Tuning an antibody against a Streptomyces phosphopantetheine-binding protein

Target sequence: MDDEPFFRLIIDMLDELQEAPNTVAALSDPVTGPDINLFDAGLLRSLTVVRLLRALEDHFDVRVPVEQYGMEAFFTLRSIREMMMPLLGAGKQADVK

Starting antibody Fv: VH: QVQLVQSGAEVKKPGSSVKVSCKASGGKSYDRFISWVRQAPGQGLEWMGWIIHVADLTNYAQKFQGRVIITADESSNTAYMELNSLKSEDTAVYYCAKKELEFLEIDDEHLIKPKDIWGQGTMVTVSS VL: DIVLTQTPLSLPVSLGDQASISCRSSQSLLDSDGNTFLHWYLQKPGQSPKLLIYKVSNRASGVPDRFSGSGSGTDFTLKISRVEAEDLGVYFCSQVDENLIRTFGAGTKLELK

The predicted pose of the binder on its target:
């Protein structure tokens, strides 16, 4: 449940981008939703990945280095979170210079 | 149509603390990326810190590290900024600001534009 | 922290003038992907700041096309092609660094001569 607010944010972004009526319902189970393959389920396509990336970058004022991540980073809500959390500063050891 | 409403003005003595609230109406209660910015009379904007509630992360400007605590309460859709050990130099208007996205369709293109929502400001006066 | 230096601090204009405001950063804000998180805000008297331009050159929703932003590296410019009365106020540049630390320039007051 600690990750539920983050998944909810992504679900709402996907809902806005897909114009699909079932995006929220399909992903809302907190046990199964985070690991649903978004491409296999038809909830994300190549075109909408670019728009989701733009939404994440503009929402957080953060660069997402897509050249370092394959398409697999977008396969599930969980993999999207795993990509984003270090970029937002999670786990940083203050390597300031 | 998200709106941020801040708590009312406060007059404080040096050495005390202040806790300013920032309640969001509308929008998603779990999506609170809230920044706190202050403005001393006649001066510019000074960023104090932010909370990214969805990631359970906070960060503070170096100047305020150790004196400021930014928190959020999802159940009340309210963020808080507490500033301790107040000095007269802390007299300022304190703003909260929230990042939102606007999803638009213009000329058969889907556009995503950022939209900042700012609270009305809370005057904190520190005087002996 | 990255320091933003705005010039001028005060810019007297007549309505209809062109106006140009500079923001210089203490470090390069270069972004290899074309994302440079340099933003411009307008604060009108008695109001909260309002986002005007984001990521150097993109107008926020509802911002007229007489506002434009440009620049790269350390030097950024906000231009107003024809100043109107509602454009008066204080303009701030702002940046967000790789650690999501934000700083503001000192502001430029656009005011009538």
């Amino acid at each position: 449940m600690d990750d539920e607010p983050f998944f909810r944010l992504i679900i709402d972004m996907l809902d806005e981008l897909q114009e699909a009526p079932n995006t929220v319902a399909a992903l809302s189970d907190p046990v199964t939703g985070p690991d649903i393959n978004l491409f296999d389920a038809g909830l994300l396509r190549s075109l909408t990945v670019v728009r989701l990336l733009r939404a994440l970058e503009d929402h957080f004022d953060v660069r997402v280095p897509v050249e370092q991540y394959g398409m697999e980073a977008f396969f599930t809500l969980r993999s999207i979170r795993e990509m984003m959390m270090p970029l937002l500063g999670a786990g940083k050891q203050a390597d300031v210079k | 149509q998200v709106q941020l409403v801040q708590s009312g003005a406060e007059v404080k003595k040096p050495g005390s603390s202040v806790k300013v609230s920032c309640k969001a109406s509308g929008g998603k209660s779990y999506d609170r990326f809230i920044s706190w910015v202050r403005q001393a009379p006649g001066q510019g904007l000074e960023w104090m810190g932010w909370i990214i509630h969805v990631a359970d992360l906070t960060n503070y400007a170096q100047k305020f590290q150790g004196r400021v605590i930014i928190t959020a309460d999802e159940s009340s859709n309210t963020a808080y900024m507490e500033l301790n050990s107040l000095k007269s130099e802390d007299t300022a208007v304190y703003y909260c600001a929230k990042k939102e996205l606007e999803f638009l369709e213009i000329d058969d293109e889907h556009l995503i534009k950022p939209k900042d929502i700012w609270g009305q400001g809370t005057m904190v006066t520190v005087s002996s | 922290d990255i320091v933003l230096t705005q010039t001028p601090l005060s810019l007297p204009v007549s309505l209809g003038d062109q106006a140009s405001i500079s923001c210089r950063s203490s470090q390069s804000l270069l972004d290899s992907d074309g994302n440079t998180f340099l933003h411009w805000y307008l604060q009108k008297p008695g109001q909260s700041p309002k986002l005007l331009i984001y990521k150097v050159s993109n107008r926020a929703s509802g911002v007229p096309d007489r506002f434009s932003g440009s620049g790269s590296g350390t030097d950024f410019t906000l231009k107003i092609s024809r100043v109107e009365a509602e454009d008066l106020g204080v303009y701030f540049c702002s940046q967000v660094d790789e650690n999501l630390i934000r700083t503001f320039g000192a502001g430029t007051k656009l005011e009538l001569k």

The antibody starts on a largely helical surface. Its heavy-chain loops cover target residues including L9, H59, F60 and L88, while its light-chain loops meet the charged D58, D61 and R63. Numbering runs sequentially along each chain. All structures and binding changes here come from computation, with nothing measured at the bench. Each step is compared with the working design, the best so far.

Is binding expected to get better or worse with heavy-chain L57T?

Prediction: Better. In CDR-H2, leucine rests against target L88, G89 and A90. Threonine keeps touching G89 and A90 and adds a hydrogen bond to the L88 backbone. A small hydroxyl-bearing side chain probably suits this exposed backbone, though contacts also shift elsewhere. The mutation joins the working design.

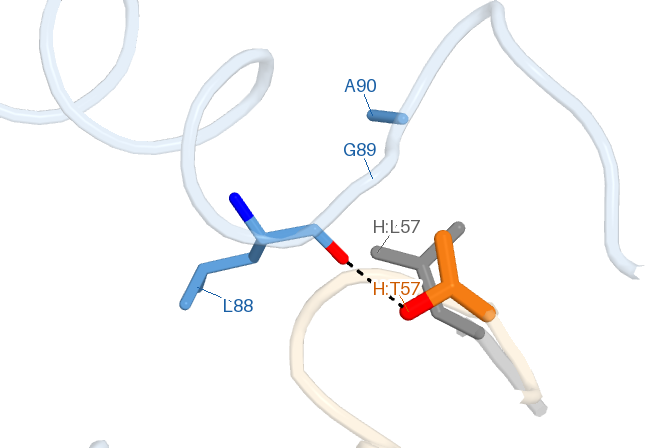
Heavy-chain L57T beside target L88, G89 and A90, with the old side chain gray, the new one orange and target residues blue. Here and below, any dashes link polar atoms that lie close in one sampled model; only those that persist from model to model count as bonds in the text.

Would heavy-chain F103E be predicted to bind less well than the working design?

Prediction: Yes, less well. The CDR-H3 phenylalanine lies against target M13 and E16, whereas glutamate reaches only E16. Losing nonpolar contact while bringing two acids together is the likely cost. F103 stays.

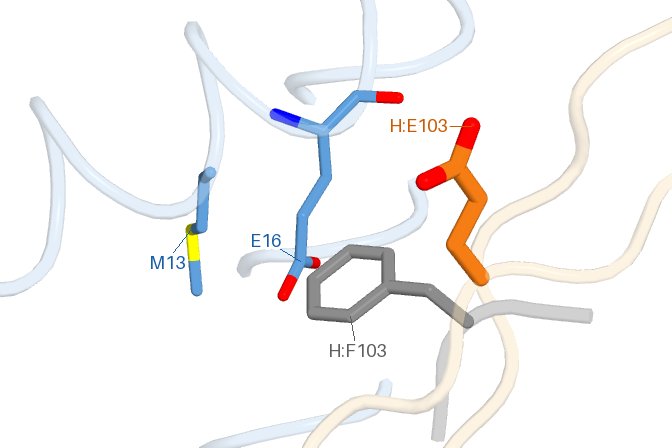
Heavy-chain F103E with target M13 and E16.

Would heavy-chain L101Y be expected to raise or lower binding?

Prediction: Lower it sharply. This CDR-H3 leucine nestles among target M13, A55, D58 and H59. With tyrosine, the complex cannot be placed reliably, so its contacts are unknown. The larger, rigid ring may simply not fit. L101 is retained.

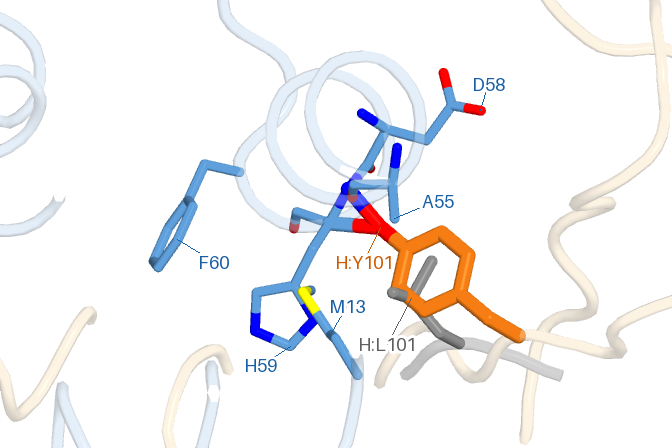
Heavy-chain L101Y with target M13, A55, D58, H59 and F60.

Does light-chain N35I leave modelled binding better or worse?

Prediction: Better. CDR-L1 gives up a hydrogen bond to target E57, and the isoleucine leans on target R63 instead. Arginine's long hydrocarbon stem can be a good partner for a nonpolar group, which may explain the gain. Heavy-chain A55, F103 and H110 also recover contacts lost in the first step, while two gained there disappear. The mutation is carried forward.

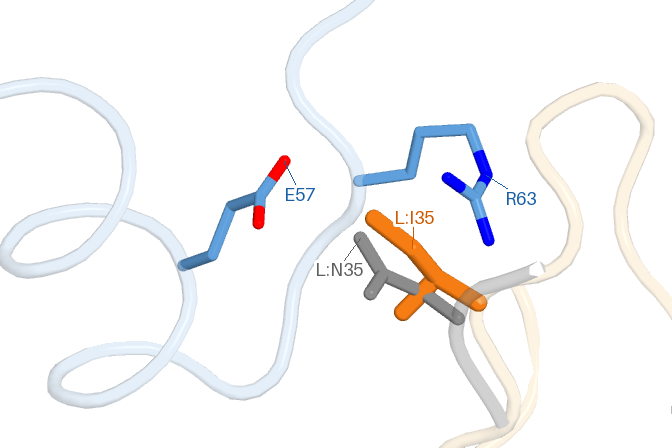
Light-chain N35I with target E57 and R63.

Is binding likely to get better or worse with heavy-chain D108G?

Prediction: Most likely neither. Neither aspartate nor glycine at this CDR-H3 position holds a lasting contact with the target, so removing the charge seems to matter little. D108 stays.

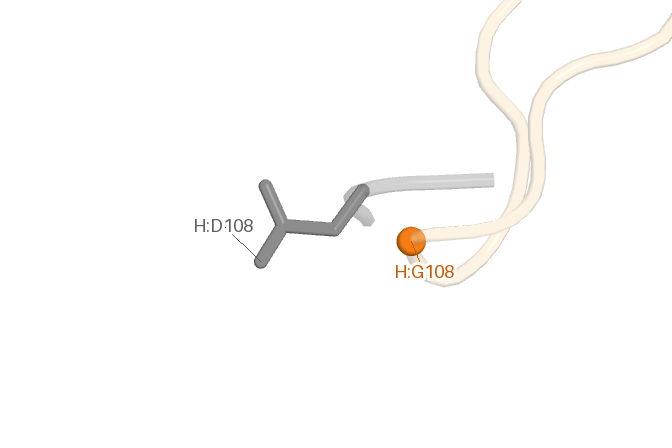
Heavy-chain D108G, with no target residue near enough to draw.

Would heavy-chain D31F be expected to bind less well?

Prediction: Yes, far less well. The CDR-H1 aspartate touches target H59 and hydrogen-bonds to it. Phenylalanine cannot make that bond and finds no stable partner. Neighboring heavy-chain R32 picks up target L9, D12 and H59, but two light-chain contacts vanish. The small polar side chain appears important, and it is kept.

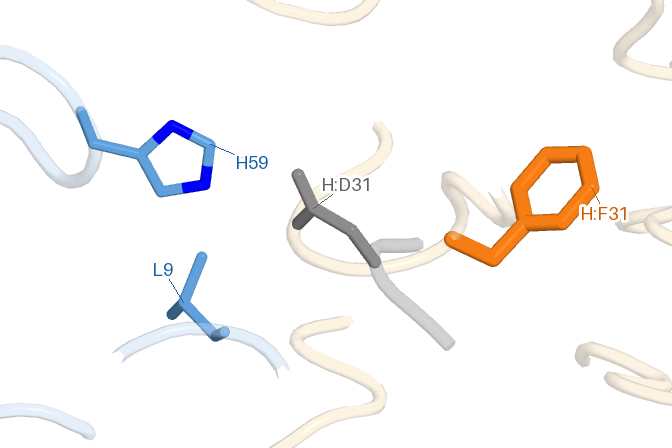
Heavy-chain D31F with target L9 and H59.

Should light-chain N99D raise or lower predicted binding?

Prediction: Neither; it stays about level. The CDR-L3 asparagine only grazes target K92, while aspartate forms a salt bridge with it. Such a pair, if exposed to water, may gain little over leaving both charges solvated. The working design keeps N99.

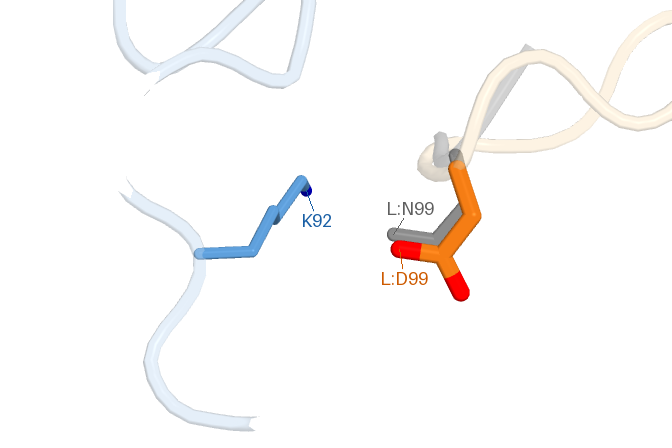
Light-chain N99D with target K92.

Does heavy-chain T58K leave computed binding better or worse?

Prediction: Neither; it looks about equal. The CDR-H2 threonine has no persistent target partner. The lysine residue hydrogen-bonds through its backbone to target Q93 and touches target K97. Both lie at the end of the target chain, where mobility may make contacts worth little. T58 remains.

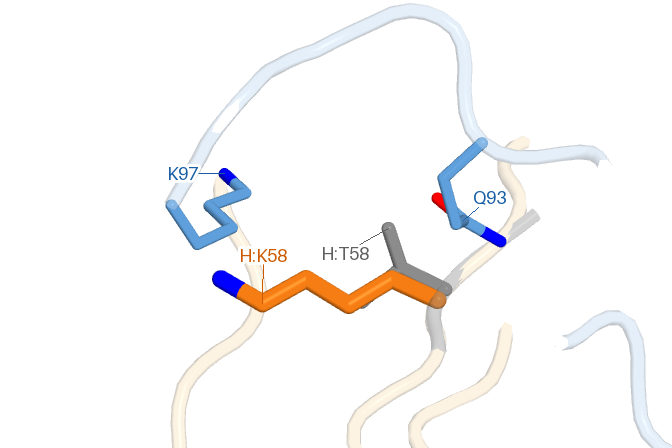
Heavy-chain T58K with target Q93 and K97.

Is binding predicted to get better or worse with heavy-chain A55G?

Prediction: Much worse. In CDR-H2, alanine's methyl group sits against target M85 and L88. Glycine loses both, and the antibody shifts: heavy-chain V54 leaves target P5, L9 and F60 for M85. The methyl probably helps seat the loop, and glycine may also loosen its backbone. The alanine stays.

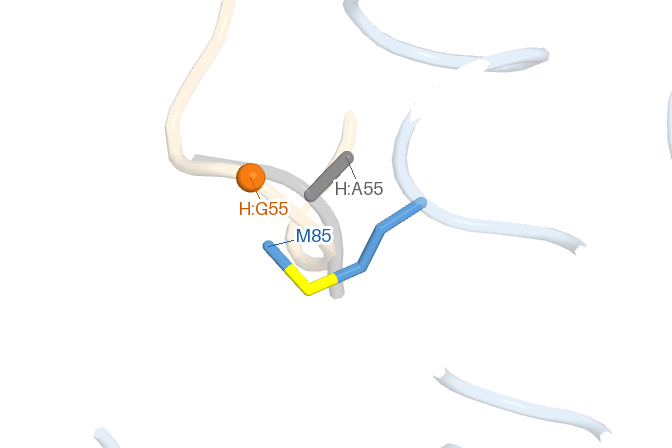
Heavy-chain A55G near target M85, with the old antibody laid onto the new pose.

Would heavy-chain R32L be expected to bind less well?

Prediction: No, it would bind better. Neither side chain at this CDR-H1 position engages the target consistently, so the contacts do not explain the gain. An effect on loop shape is possible. The mutation enters the working design.

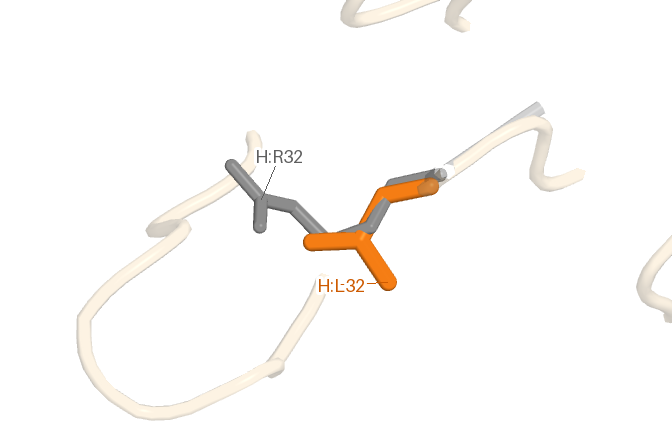
Heavy-chain R32L, with no target residue near enough to draw.

With heavy-chain L32 in place, would light-chain N99D be expected to raise or lower binding?

Prediction: Neither, most likely. Asparagine again just brushes target K92, and this time aspartate makes no lasting contact, suggesting that the salt bridge forms only loosely. N99 is retained.

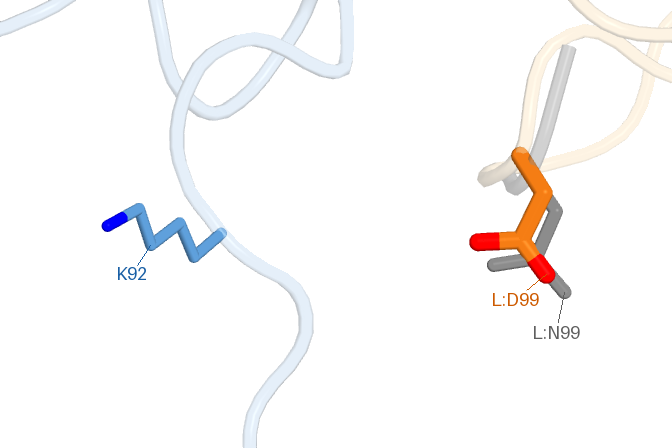
Light-chain N99D shown with target K92.

On this same background, does heavy-chain D108G leave modelled binding better or worse?

Prediction: Neither; it is roughly unchanged. Both residues again lack a regular target partner, consistent with a position that contributes little. The working design is unaltered.

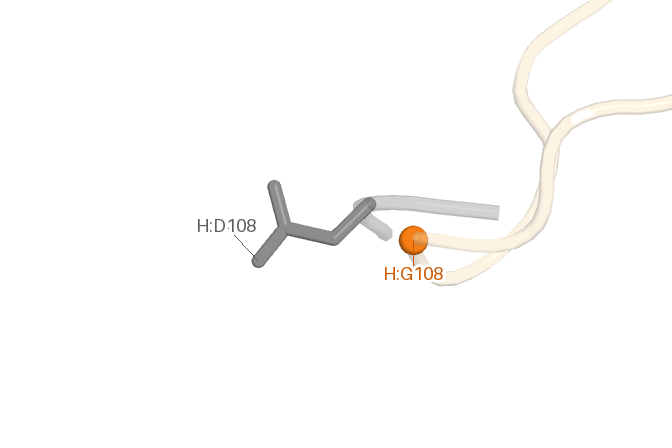
Heavy-chain D108G, with no target residue close enough to appear.

Is binding likely to get better or worse with heavy-chain P114A?

Prediction: Most likely neither. The CDR-H3 proline touches target D58 in this model, and alanine does not. Heavy-chain F103 gains target A55 while heavy-chain K99 loses target H59, so these small changes may cancel. Proline stays.

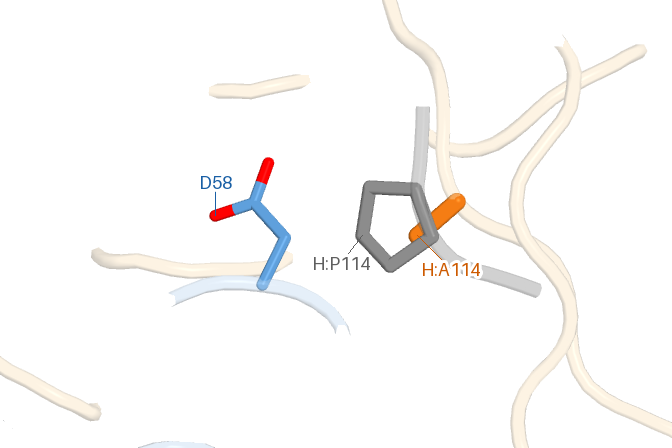
Heavy-chain P114A with target D58.

Would light-chain Y54E be predicted to bind less well?

Prediction: Yes, less well. This framework tyrosine only skims target D58, but glutamate puts a negative charge near both target D58 and D61. Repulsion is the likely cause, and heavy-chain K99 also loses its contact with target H59. Y54 is kept.

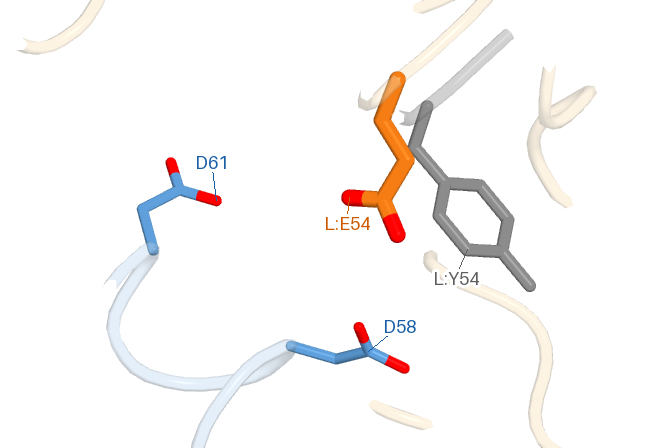
Light-chain Y54E with target D58 and D61.

Would heavy-chain P114A together with light-chain N99D and I101R be expected to raise or lower binding?

Prediction: Raise it, most likely. Heavy-chain A114 gives up the contact with target D58, and light-chain D99 forms the salt bridge with target K92. At light-chain position 101, in CDR-L3, neither isoleucine nor arginine has a stable target contact. The first two mutations change little individually and I101R is never tried alone, so the gain belongs to the combination, and the contacts do not clearly explain it. All three are kept.

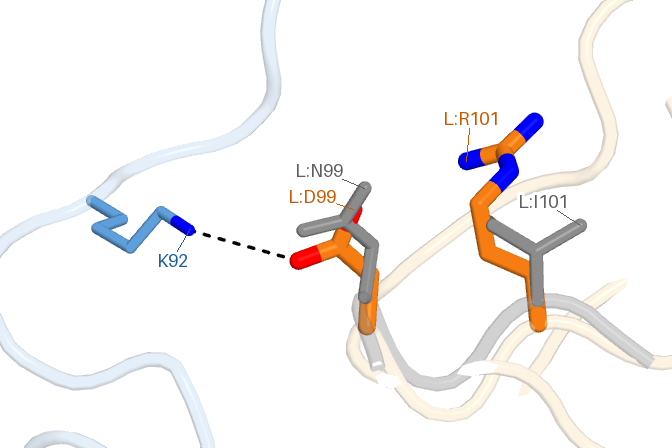
Light-chain N99D and I101R with target K92.

The resulting design is the best overall, carrying heavy-chain R32L, L57T and P114A and light-chain N35I, N99D and I101R. It is predicted to bind far better than the start, with a confidently modelled interface.

Final antibody Fv: VH: QVQLVQSGAEVKKPGSSVKVSCKASGGKSYDLFISWVRQAPGQGLEWMGWIIHVADTTNYAQKFQGRVIITADESSNTAYMELNSLKSEDTAVYYCAKKELEFLEIDDEHLIKAKDIWGQGTMVTVSS VL: DIVLTQTPLSLPVSLGDQASISCRSSQSLLDSDGITFLHWYLQKPGQSPKLLIYKVSNRASGVPDRFSGSGSGTDFTLKISRVEAEDLGVYFCSQVDEDLRRTFGAGTKLELK

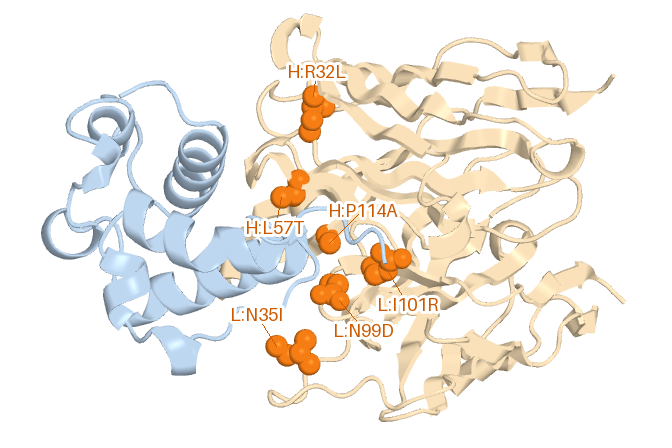
The final complex, with the target pale blue, the antibody pale orange and side chains that differ from the start as orange spheres.

What, then, does this target want? The predictions favor closely fitted nonpolar side chains on its helices: heavy-chain A55 against target M85 and L88, heavy-chain L101 against target A55, D58 and H59, and heavy-chain F103 near target E16 and L17. Heavy-chain Y30 and V54 cover the patch around target P5 and L9, though neither is tested by mutation. Small polar residues are favored where they find a hydrogen bond, as heavy-chain D31 does with target H59 and heavy-chain T57 with the target L88 backbone. Leucine is preferred to arginine at heavy-chain 32, and isoleucine to asparagine at light-chain 35, near target R63.

In the models, the acidic target pair D58 and D61 is met by positive charges from heavy-chain K99 and light-chain K55 and R102. The predictions argue against adding acids near that pair or target E16, putting aromatic rings at heavy-chain 31 or 101, and trimming heavy-chain A55 to glycine. New contacts with the target's tail, from K92 onward, are expected to add little on their own.